# Editing a nanobody against an archaeal lumazine synthase

The starting design was a 117-residue nanobody, modelled against one face of an archaeal 6,7-dimethyl-8-ribityllumazine synthase.

Target sequence: MSKKYKIGMVAAEFNFEVTSLMIQRAEAEADFLDVEISRRILVPGVFDMPLAIKTLLKDPEIDAVITLGAVIQGETKHDEVVVAQASRKIMDLSMDFDKPVAFGVTGPGMTELQALDRIEKGRDVVDVVVKMLKRLEGQ

Starting nanobody: QVQLVESGGGLVQAGGSLRLSCAASGITDSAVAMAWYRQDPGKQRALVARIFLSGRIEYDDSVKGRFTISRDNAKNTVHLQMNSLKPEDTAVYYCNALSKSTLYLYWGQGTQVTVSS

A model of the two together, with the target as the first chain:
């Protein structure tokens, strides 16, 4: 029938217990929306996401990329720079490859409890890329 | 090939105990999280208990003080000790395990727990 969207996922290893709960939410949302998370790359930290995102975007079978990670306090000014630079580069990569990339990193500056309160972001990033794919396809 | 196998379910009288076990094979590292979920007819699966590789544990409020989750990290085996069972605890219980190396969440096929009055 219609082509099923295929989503790549990049997950950060740092604070992985929190990220793992986001992954569970992303899988549930992908099932609900009838889309496939078809390739998955684990990276050490948020700073390392852009290379993995580029790798997935270069794959013609991948329609969009979601990112999942948590940056918990105790890594103050360094963490802010890392998240800002990753977010900036992610926007560039999305435009360069004409494919949606959703930024699913919680923090910086959050406690673990605050990050746990935001695990639904795992559903949100799937929703965002599917909406973008559908709305851009109508153009 | 990853496979999760539950055991230990069955029929028990109210006030009794059961011990559920789940062994995960084919996961090459220790699972970052293992959990037990329950499913009632016509309802969504709901978390009962989760245990992380770090030893962190989460329980649903309805089972706190009655159920204890434990795991053997080296064997990727999770257990649920169910004490003071009530008829409301009747459900199919599923285990799951999250593999860090694959980033996939794997589910078992479930085991029936029935608590009679």
């Amino acid at each position: 029938m219609s082509k099923k969207y295929k989503i790549g996922m990049v997950a950060a290893e740092f604070n992985f217990e929190v990220t793992s709960l986001m992954i569970q939410r992303a899988e549930a949302e992908a099932d609900f929306l009838d889309v496939e998370i078809s390739r998955r790359i684990l990276v050490p930290g948020v700073f390392d996401m852009p290379l993995a995102i580029k790798t997935l975007l270069k794959d013609p079978e991948i329609d969009a990329v979601i990112t999942l990670g948590a940056v918990i306090q105790g890594e103050t000014k360094h963490d802010e720079v890392v998240v800002a630079q990753a977010s900036r580069k992610i926007m560039d990569l999305s435009m360069d490859f004409d494919k949606p990339v959703a930024f699913g990193v919680t923090g910086p500056g959050m406690t673990e409890l605050q990050a746990l309160d935001r695990i639904e972001k795992g559903r949100d990033v799937v929703d965002v890329v599917v909406k973008m794919l559908k709305r851009l396809e109508g153009q | 090939q990853v496979q999760l196998v539950e055991s230990g379910g069955g029929l028990v009288q109210a006030g009794g105990s059961l011990r559920l076990s789940c062994a995960a094979s084919g996961i090459t590292d220790s699972a970052v999280a293992m959990a037990w979920y329950r499913q009632d007819p016509g309802k969504q699966r709901a978390l009962v208990a989760r245990i992380f590789l770090s030893g962190r544990i989460e329980y649903d409020d309805s089972v706190k003080g009655r159920f204890t989750i434990s795991r053997d990290n080296a064997k990727n085996t999770v257990h649920l000790q169910m004490n003071s069972l009530k008829p409301e605890d009747t459900a199919v219980y599923y285990c799951n395990a999250l593999s860090k190396s694959t980033l996939y969440l794997y589910w078992g096929q479930g085991t029936q727990v029935t608590v009679s009055s």

The nanobody's CDR1 and CDR2 lay against the target helix carrying Phe16, Glu17 and Leu21. Its CDR3 met Ser20 and Gln24 on that helix and reached across to the strand holding Arg40, Ile41 and Leu42. Numbering runs sequentially along each chain, with no antibody scheme applied.

Every structure and ranking here came from computation, and none from experiment. Each mutant was made from, and compared with, the best design up to that point, called the working design.

## Mutant 1: positions 98 and 105

Two CDR3 edits came together, leucine 98 to methionine and leucine 105 to lysine. The leucines had rested against the target's Ser20 and Gln24, respectively. The mutant ranked far worse and could not be placed reliably on the target. Both new side chains were more flexible and one was charged, but the blame could not be divided between them.

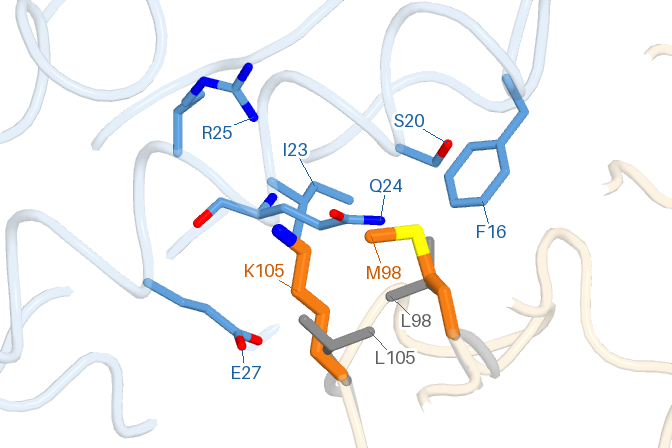
Leucine 98 to methionine and leucine 105 to lysine, laid onto the earlier pose near Ser20 and Gln24, with old side chains gray, new ones orange and target residues blue. Only one of the repeated predictions is pictured each time, with dashes for its possible hydrogen bonds; a bond that most other predictions lack is treated as absent in the text.

## Mutant 2: position 105

Changing leucine 105 to glutamate put an acid where the nanobody had touched the target's Gln24. This ranked far worse, with no dependable binding pose. The target's Glu27 lay one helical turn from Gln24, so repulsion between the acids was a plausible cause.

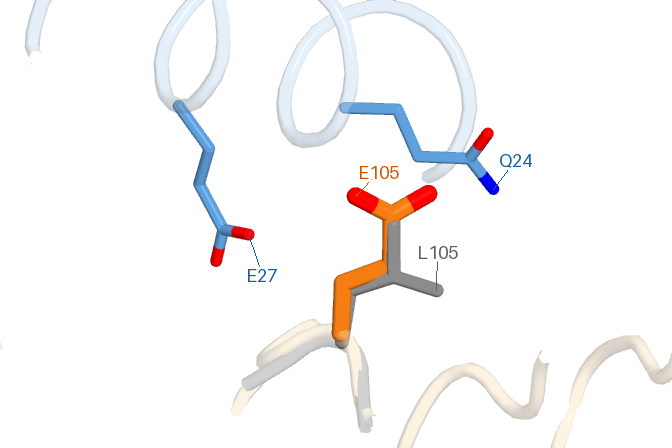
Leucine 105 to glutamate, laid onto the earlier pose beside target Gln24 and Glu27.

## Mutant 3: position 100

The edit was lysine 100 to serine, in CDR3. The lysine had lain against the target's Glu13, Phe16 and Leu42 and formed a salt bridge with Glu13. The result ranked far worse, and its placement was uncertain. Serine probably lacked both the reach to cover the hydrophobic residues and the charge to pair with the acid.

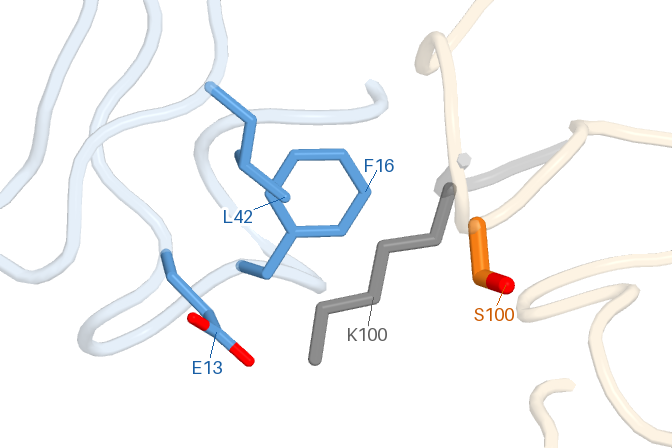
Lysine 100 to serine, laid onto the earlier pose with target Glu13, Phe16 and Leu42.

## Mutant 4: position 54

In CDR2, the change of serine 54 to glutamate replaced a residue that hydrogen-bonded to the target's Glu17 through both backbone and side chain. It ranked worse and gave no trustworthy pose. Trading a hydroxyl donor for a negative charge beside Glu17 likely turned an attraction into a repulsion.

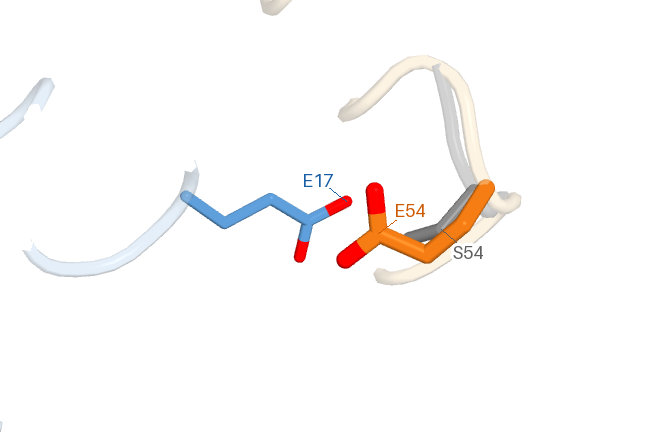
Serine 54 to glutamate, laid onto the earlier pose next to target Glu17.

## Mutant 5: position 103

Next came leucine 103 to valine. This CDR3 leucine had nestled among the target's Met9, Ala11, Phe16, Arg40, Ile41 and Leu42, with a backbone hydrogen bond to Arg40. The valine version ranked worse, and its pose was unreliable. Though still hydrophobic, valine is shorter and branches closer to the backbone, so it may have fitted the pocket poorly.

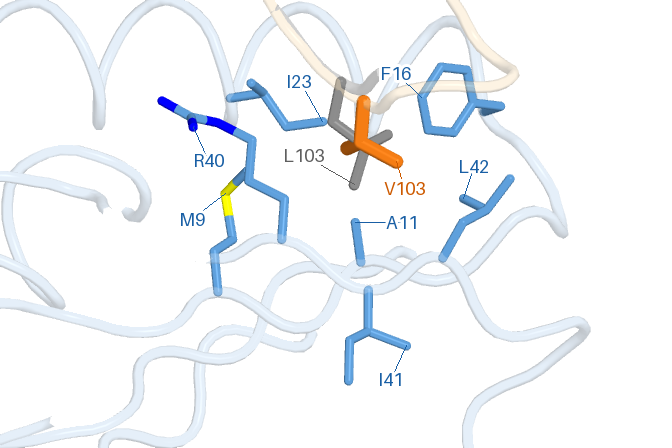
Leucine 103 to valine, among target residues including Met9, Phe16 and Leu42.

## Mutant 6: position 53

The edit of leucine 53 to alanine trimmed a CDR2 residue that only grazed the target's Glu17. The ranking was about the same, and the starting design stayed as the working design. Ala53 made no consistent target contact, while the nanobody's Tyr37 picked up a hydrogen bond to the target's Gln24. The leucine had apparently contributed little.

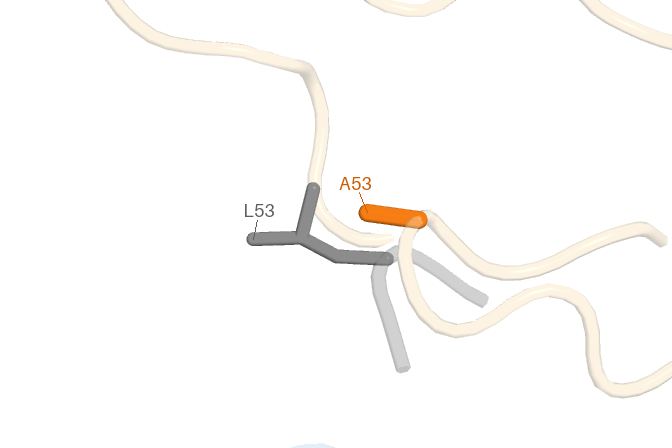
Leucine 53 to alanine, with no target residue near enough to be drawn.

## Mutant 7: position 100

Here the edit was lysine 100 to leucine, keeping a sizeable aliphatic side chain by the target's Phe16 and Leu42 but removing the charge that paired with Glu13. The mutant ranked far worse and had no convincing pose. Together with the serine result, this suggested that hydrophobic bulk could not stand in for lysine's long reach and positive tip.

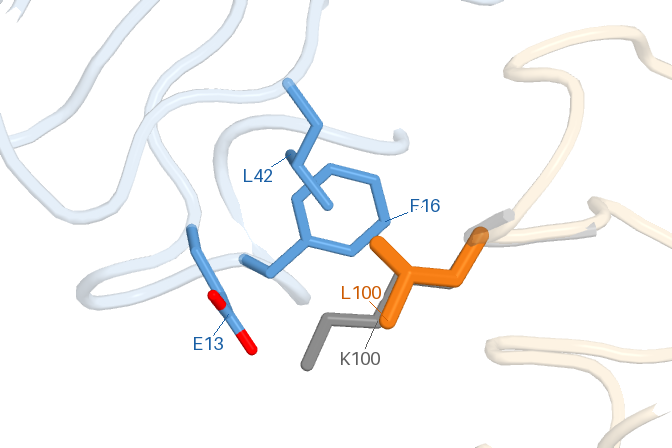
Leucine replacing lysine 100, laid onto the earlier pose near target Glu13, Phe16 and Leu42.

## Mutant 8: position 103

With leucine 103 to lysine, a charged residue took the leucine's place between the target's Met9, Phe16 and Leu42. It ranked far worse, leaving the binding geometry unresolved. Burying an amine in a largely nonpolar pocket is costly, and the target's positive Arg40 may have added to the penalty.

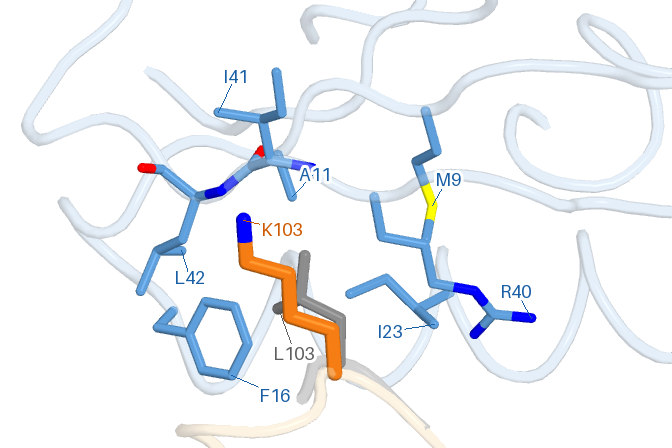
Leucine 103 to lysine, laid onto the earlier pose with target Met9, Phe16, Arg40 and Leu42.

## Mutant 9: positions 54 and 103

This mutant combined serine 54 to glycine with leucine 103 to glutamine. The serine had hydrogen-bonded to the target's Glu17, and the leucine had occupied the pocket beside Phe16. The pair ranked far worse, and no pose could be trusted. Losing the hydroxyl or putting an amide in the pocket could each have hurt, and neither edit was tested alone.

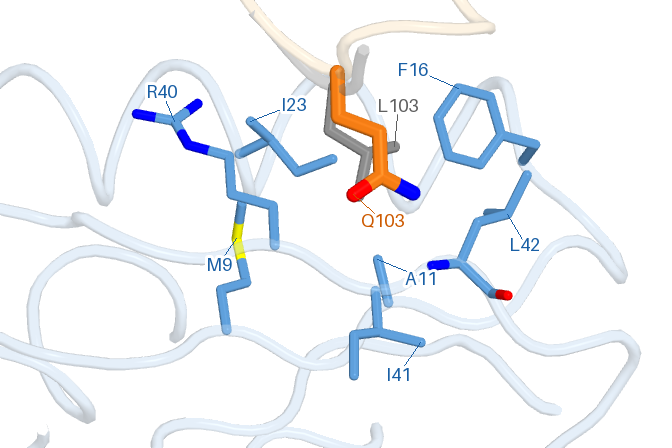
Leucine 103 to glutamine, laid onto the earlier pose near target Met9, Phe16 and Leu42.

## Mutant 10: position 98

The change of leucine 98 to proline placed a rigid ring where CDR3 touched the target's Ser20. It ranked about level with the working design and was not kept. Pro98 still touched Ser20, the nanobody's Tyr37 hydrogen-bonded to Gln24, and its Leu105 now reached Glu27. The loop seemed to tolerate proline, perhaps because the original contact survived.

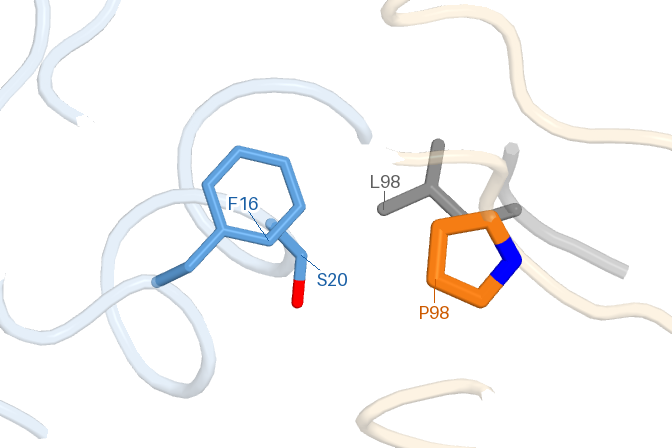
Leucine 98 to proline, beside target Phe16 and Ser20.

## Mutant 11: position 104

The CDR3 edit tyrosine 104 to arginine replaced a ring that leaned on the target's Arg40. The mutant ranked better and became the working design.

Arg104 also lay against Arg40, bringing like charges close together, so the local contacts did not explain the gain. Elsewhere in the nanobody, Arg56 formed a salt bridge with the target's Glu17, Leu98 reached Ile23, and Tyr37 hydrogen-bonded to Gln24. A small shift of the whole interface may have helped, although that last bond had also appeared in mutants that ranked no better.

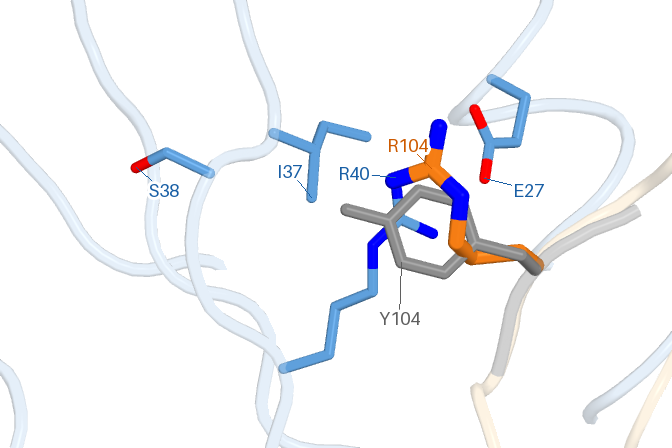
Tyrosine 104 to arginine, with target Glu27, Ile37, Ser38 and Arg40.

## Mutant 12: position 32

In CDR1, the edit valine 32 to arginine changed a residue that sat against the target's Phe16. This one ranked far worse and lacked a credible pose. A long, charged side chain probably could not fit where a compact nonpolar one had met the aromatic ring, even with the target's Glu17 nearby.

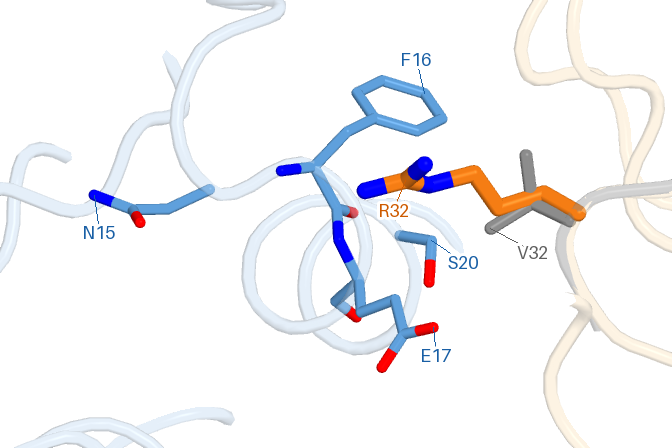
Valine 32 to arginine, laid onto the earlier pose by target Asn15, Phe16, Glu17 and Ser20.

## Mutant 13: positions 53 and 103

The edits were leucine 53 to tryptophan, at the fringe by the target's Glu17, and leucine 103 to isoleucine, in the pocket by Met9 and Phe16. Together they ranked worse.

Trp53 still only brushed Glu17. Ile103 kept the backbone bond to Arg40 and touched Ile23, but lost Met9 and Phe16, while the nanobody's Leu98 lost Phe16 and Ile23. As with valine, early branching may have spoiled the fit, though an effect of the tryptophan could not be excluded.

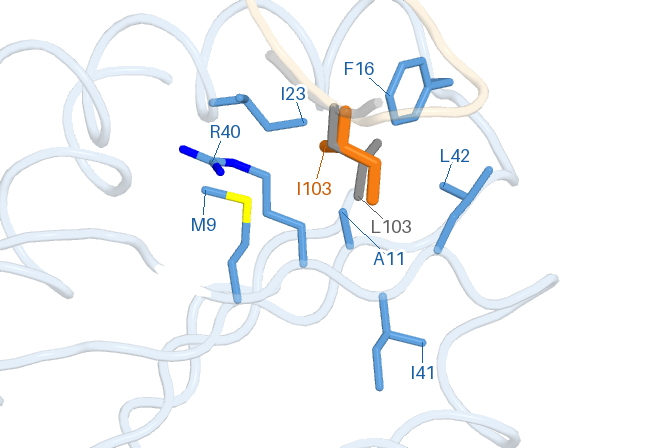
Leucine 103 to isoleucine, among target residues including Met9, Phe16, Ile23 and Arg40.

## Mutant 14: position 105

The edit of leucine 105 to phenylalanine enlarged the side chain resting on the target's Gln24. The ranking was essentially unchanged, so the edit was dropped. Phe105 spread over Ile23, Gln24 and Glu27, but the nanobody's Leu98 lost its contact with Ile23. One contact may simply have been traded for another.

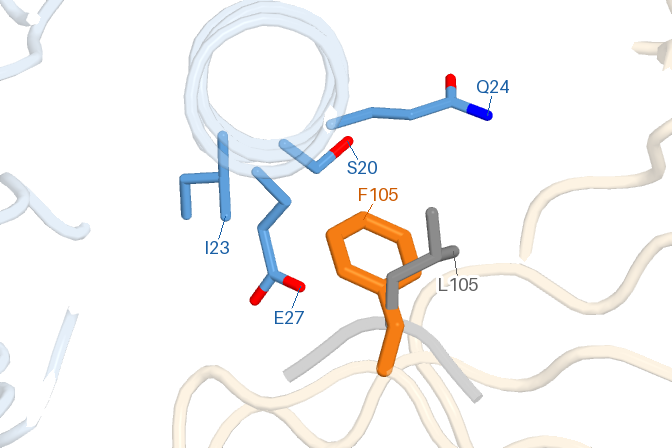
Leucine 105 to phenylalanine, with target Ser20, Ile23, Gln24 and Glu27.

## Mutant 15: position 105

With leucine 105 to serine, the residue against the target's Gln24 became small and polar. The mutant ranked far better and took over as the working design, now carrying Arg104 and Ser105.

Ser105 still touched Gln24 and hydrogen-bonded to Glu27 through both backbone and side chain. The nanobody's Asn96 also gained a hydrogen bond to Gln24, and its Leu103 reached Ile23. This polar stretch of helix seemed to suit a small, neutral donor, which could satisfy Glu27 in a way that the leucine, phenylalanine and glutamate side chains could not.

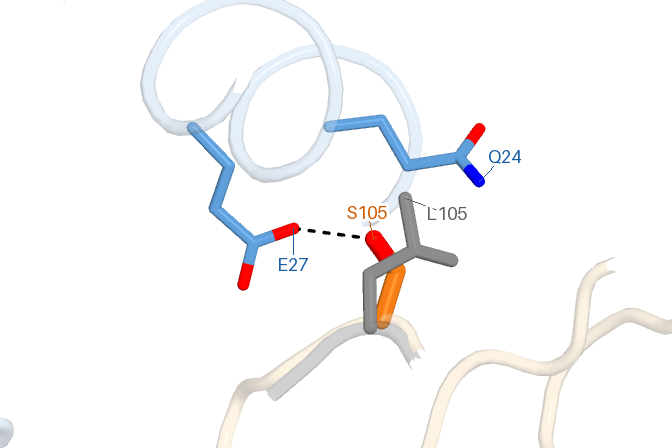
Leucine 105 to serine, beside target Gln24 and Glu27.

## Mutant 16: positions 96 and 102

Two CDR3 edits were paired, asparagine 96 to glutamine and threonine 102 to alanine. The asparagine had hydrogen-bonded to the target's Gln24, while the threonine only skimmed Arg40. The mutant ranked about the same, and neither edit was carried forward.

Both new residues made only marginal contact. The nanobody's Leu98 lost Phe16 and Ile23, and Ser105 no longer rested on Gln24. Meanwhile, Val32 and the Ser54 backbone gained contacts with the target's Glu17, which may have offset those losses.

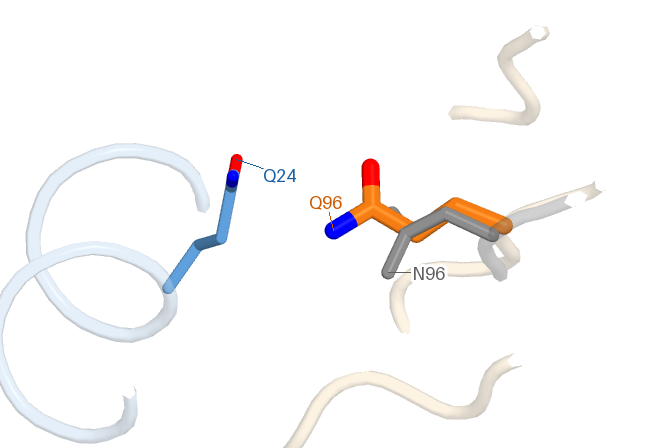
Asparagine 96 to glutamine, near target Gln24.

## Mutant 17: position 98

The edit was leucine 98 to phenylalanine. In the working design, this leucine touched the target's Phe16, Ser20, Ile23 and Gln24. Phenylalanine ranked better, and the edit was kept.

Phe98 touched the same residues, while the nanobody's Asn96 lost its bond to Gln24 and Leu103 lost Ala11 and Ile23. The contacts alone did not account for the gain, though a broad, flat ring may have covered the helix more snugly than leucine or proline.

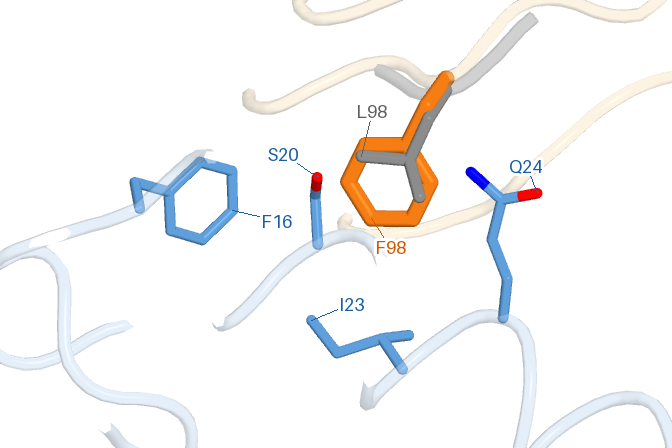
Leucine 98 to phenylalanine, against target Phe16, Ser20, Ile23 and Gln24.

## Mutant 18: positions 33 and 56

This mutant joined alanine 33 to asparagine, in CDR1, with arginine 56 to lysine, in CDR2. The alanine had made no lasting target contact, and the arginine had formed a salt bridge with the target's Glu17. The combination ranked better and became the working design.

Asn33 hydrogen-bonded to Ser20 and Gln24, Lys56 paired with both Glu17 and Glu112, and the nanobody's Asn96 regained its bond to Gln24. Each edit added plausible polar contacts, so neither could be credited alone.

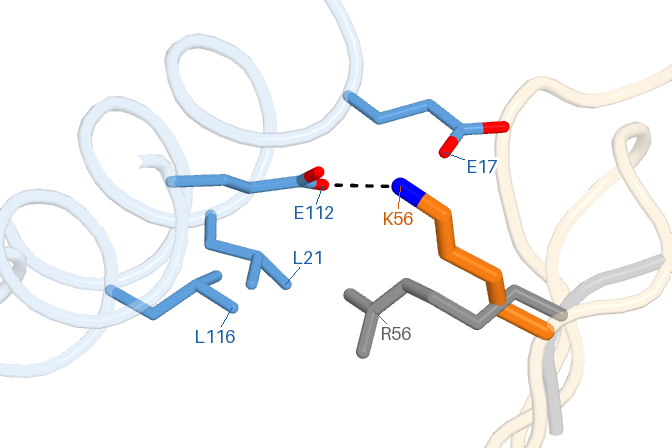
Arginine 56 to lysine, with target Glu17, Leu21, Glu112 and Leu116.

## What this target wants from a binder

The best design overall was mutant 18, carrying Asn33, Lys56, Phe98, Arg104 and Ser105. It ranked far better than the start, and its interface was predicted with confidence.

Final nanobody: QVQLVESGGGLVQAGGSLRLSCAASGITDSAVNMAWYRQDPGKQRALVARIFLSGKIEYDDSVKGRFTISRDNAKNTVHLQMNSLKPEDTAVYYCNAFSKSTLRSYWGQGTQVTVSS

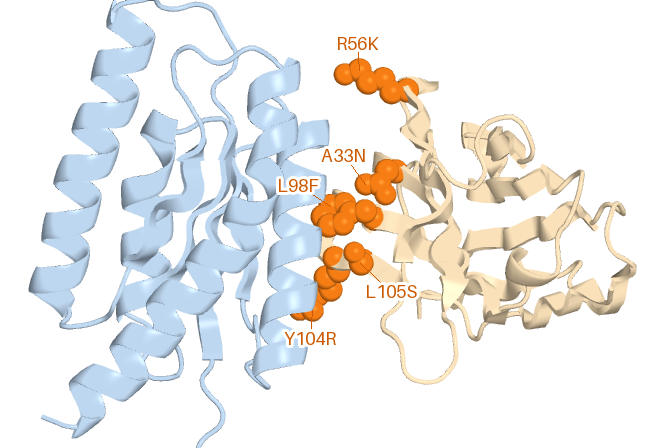
The final complex, with the target pale blue, the nanobody pale orange and side chains that differ from the start as orange spheres.

The predictions favored nonpolar side chains around the target's Phe16: compact Val32, aromatic Phe98, and Leu103 in the pocket by Met9 and Leu42, with its backbone bonded to Arg40. The nanobody's Arg50 and Phe52 covered Leu21 but were never varied.

Around that core, they favored positive charges and hydrogen-bond donors facing the target's acids: Lys100 for Glu13, Ser54 for Glu17, and Ser105 for Glu27. Lys56, facing Glu17 and Glu112, and Asn33, facing Ser20 and Gln24, were supported only as a pair. Arg104 was favored too, for reasons that stayed unclear.

The predictions argued against acids at nanobody positions 54 and 105, long positive side chains at 32 and 103, and removing the lysine at 100. Even conservative replacements for Leu103 appeared only in mutants that ranked worse, and extra hydrophobic bulk at 105 brought no gain.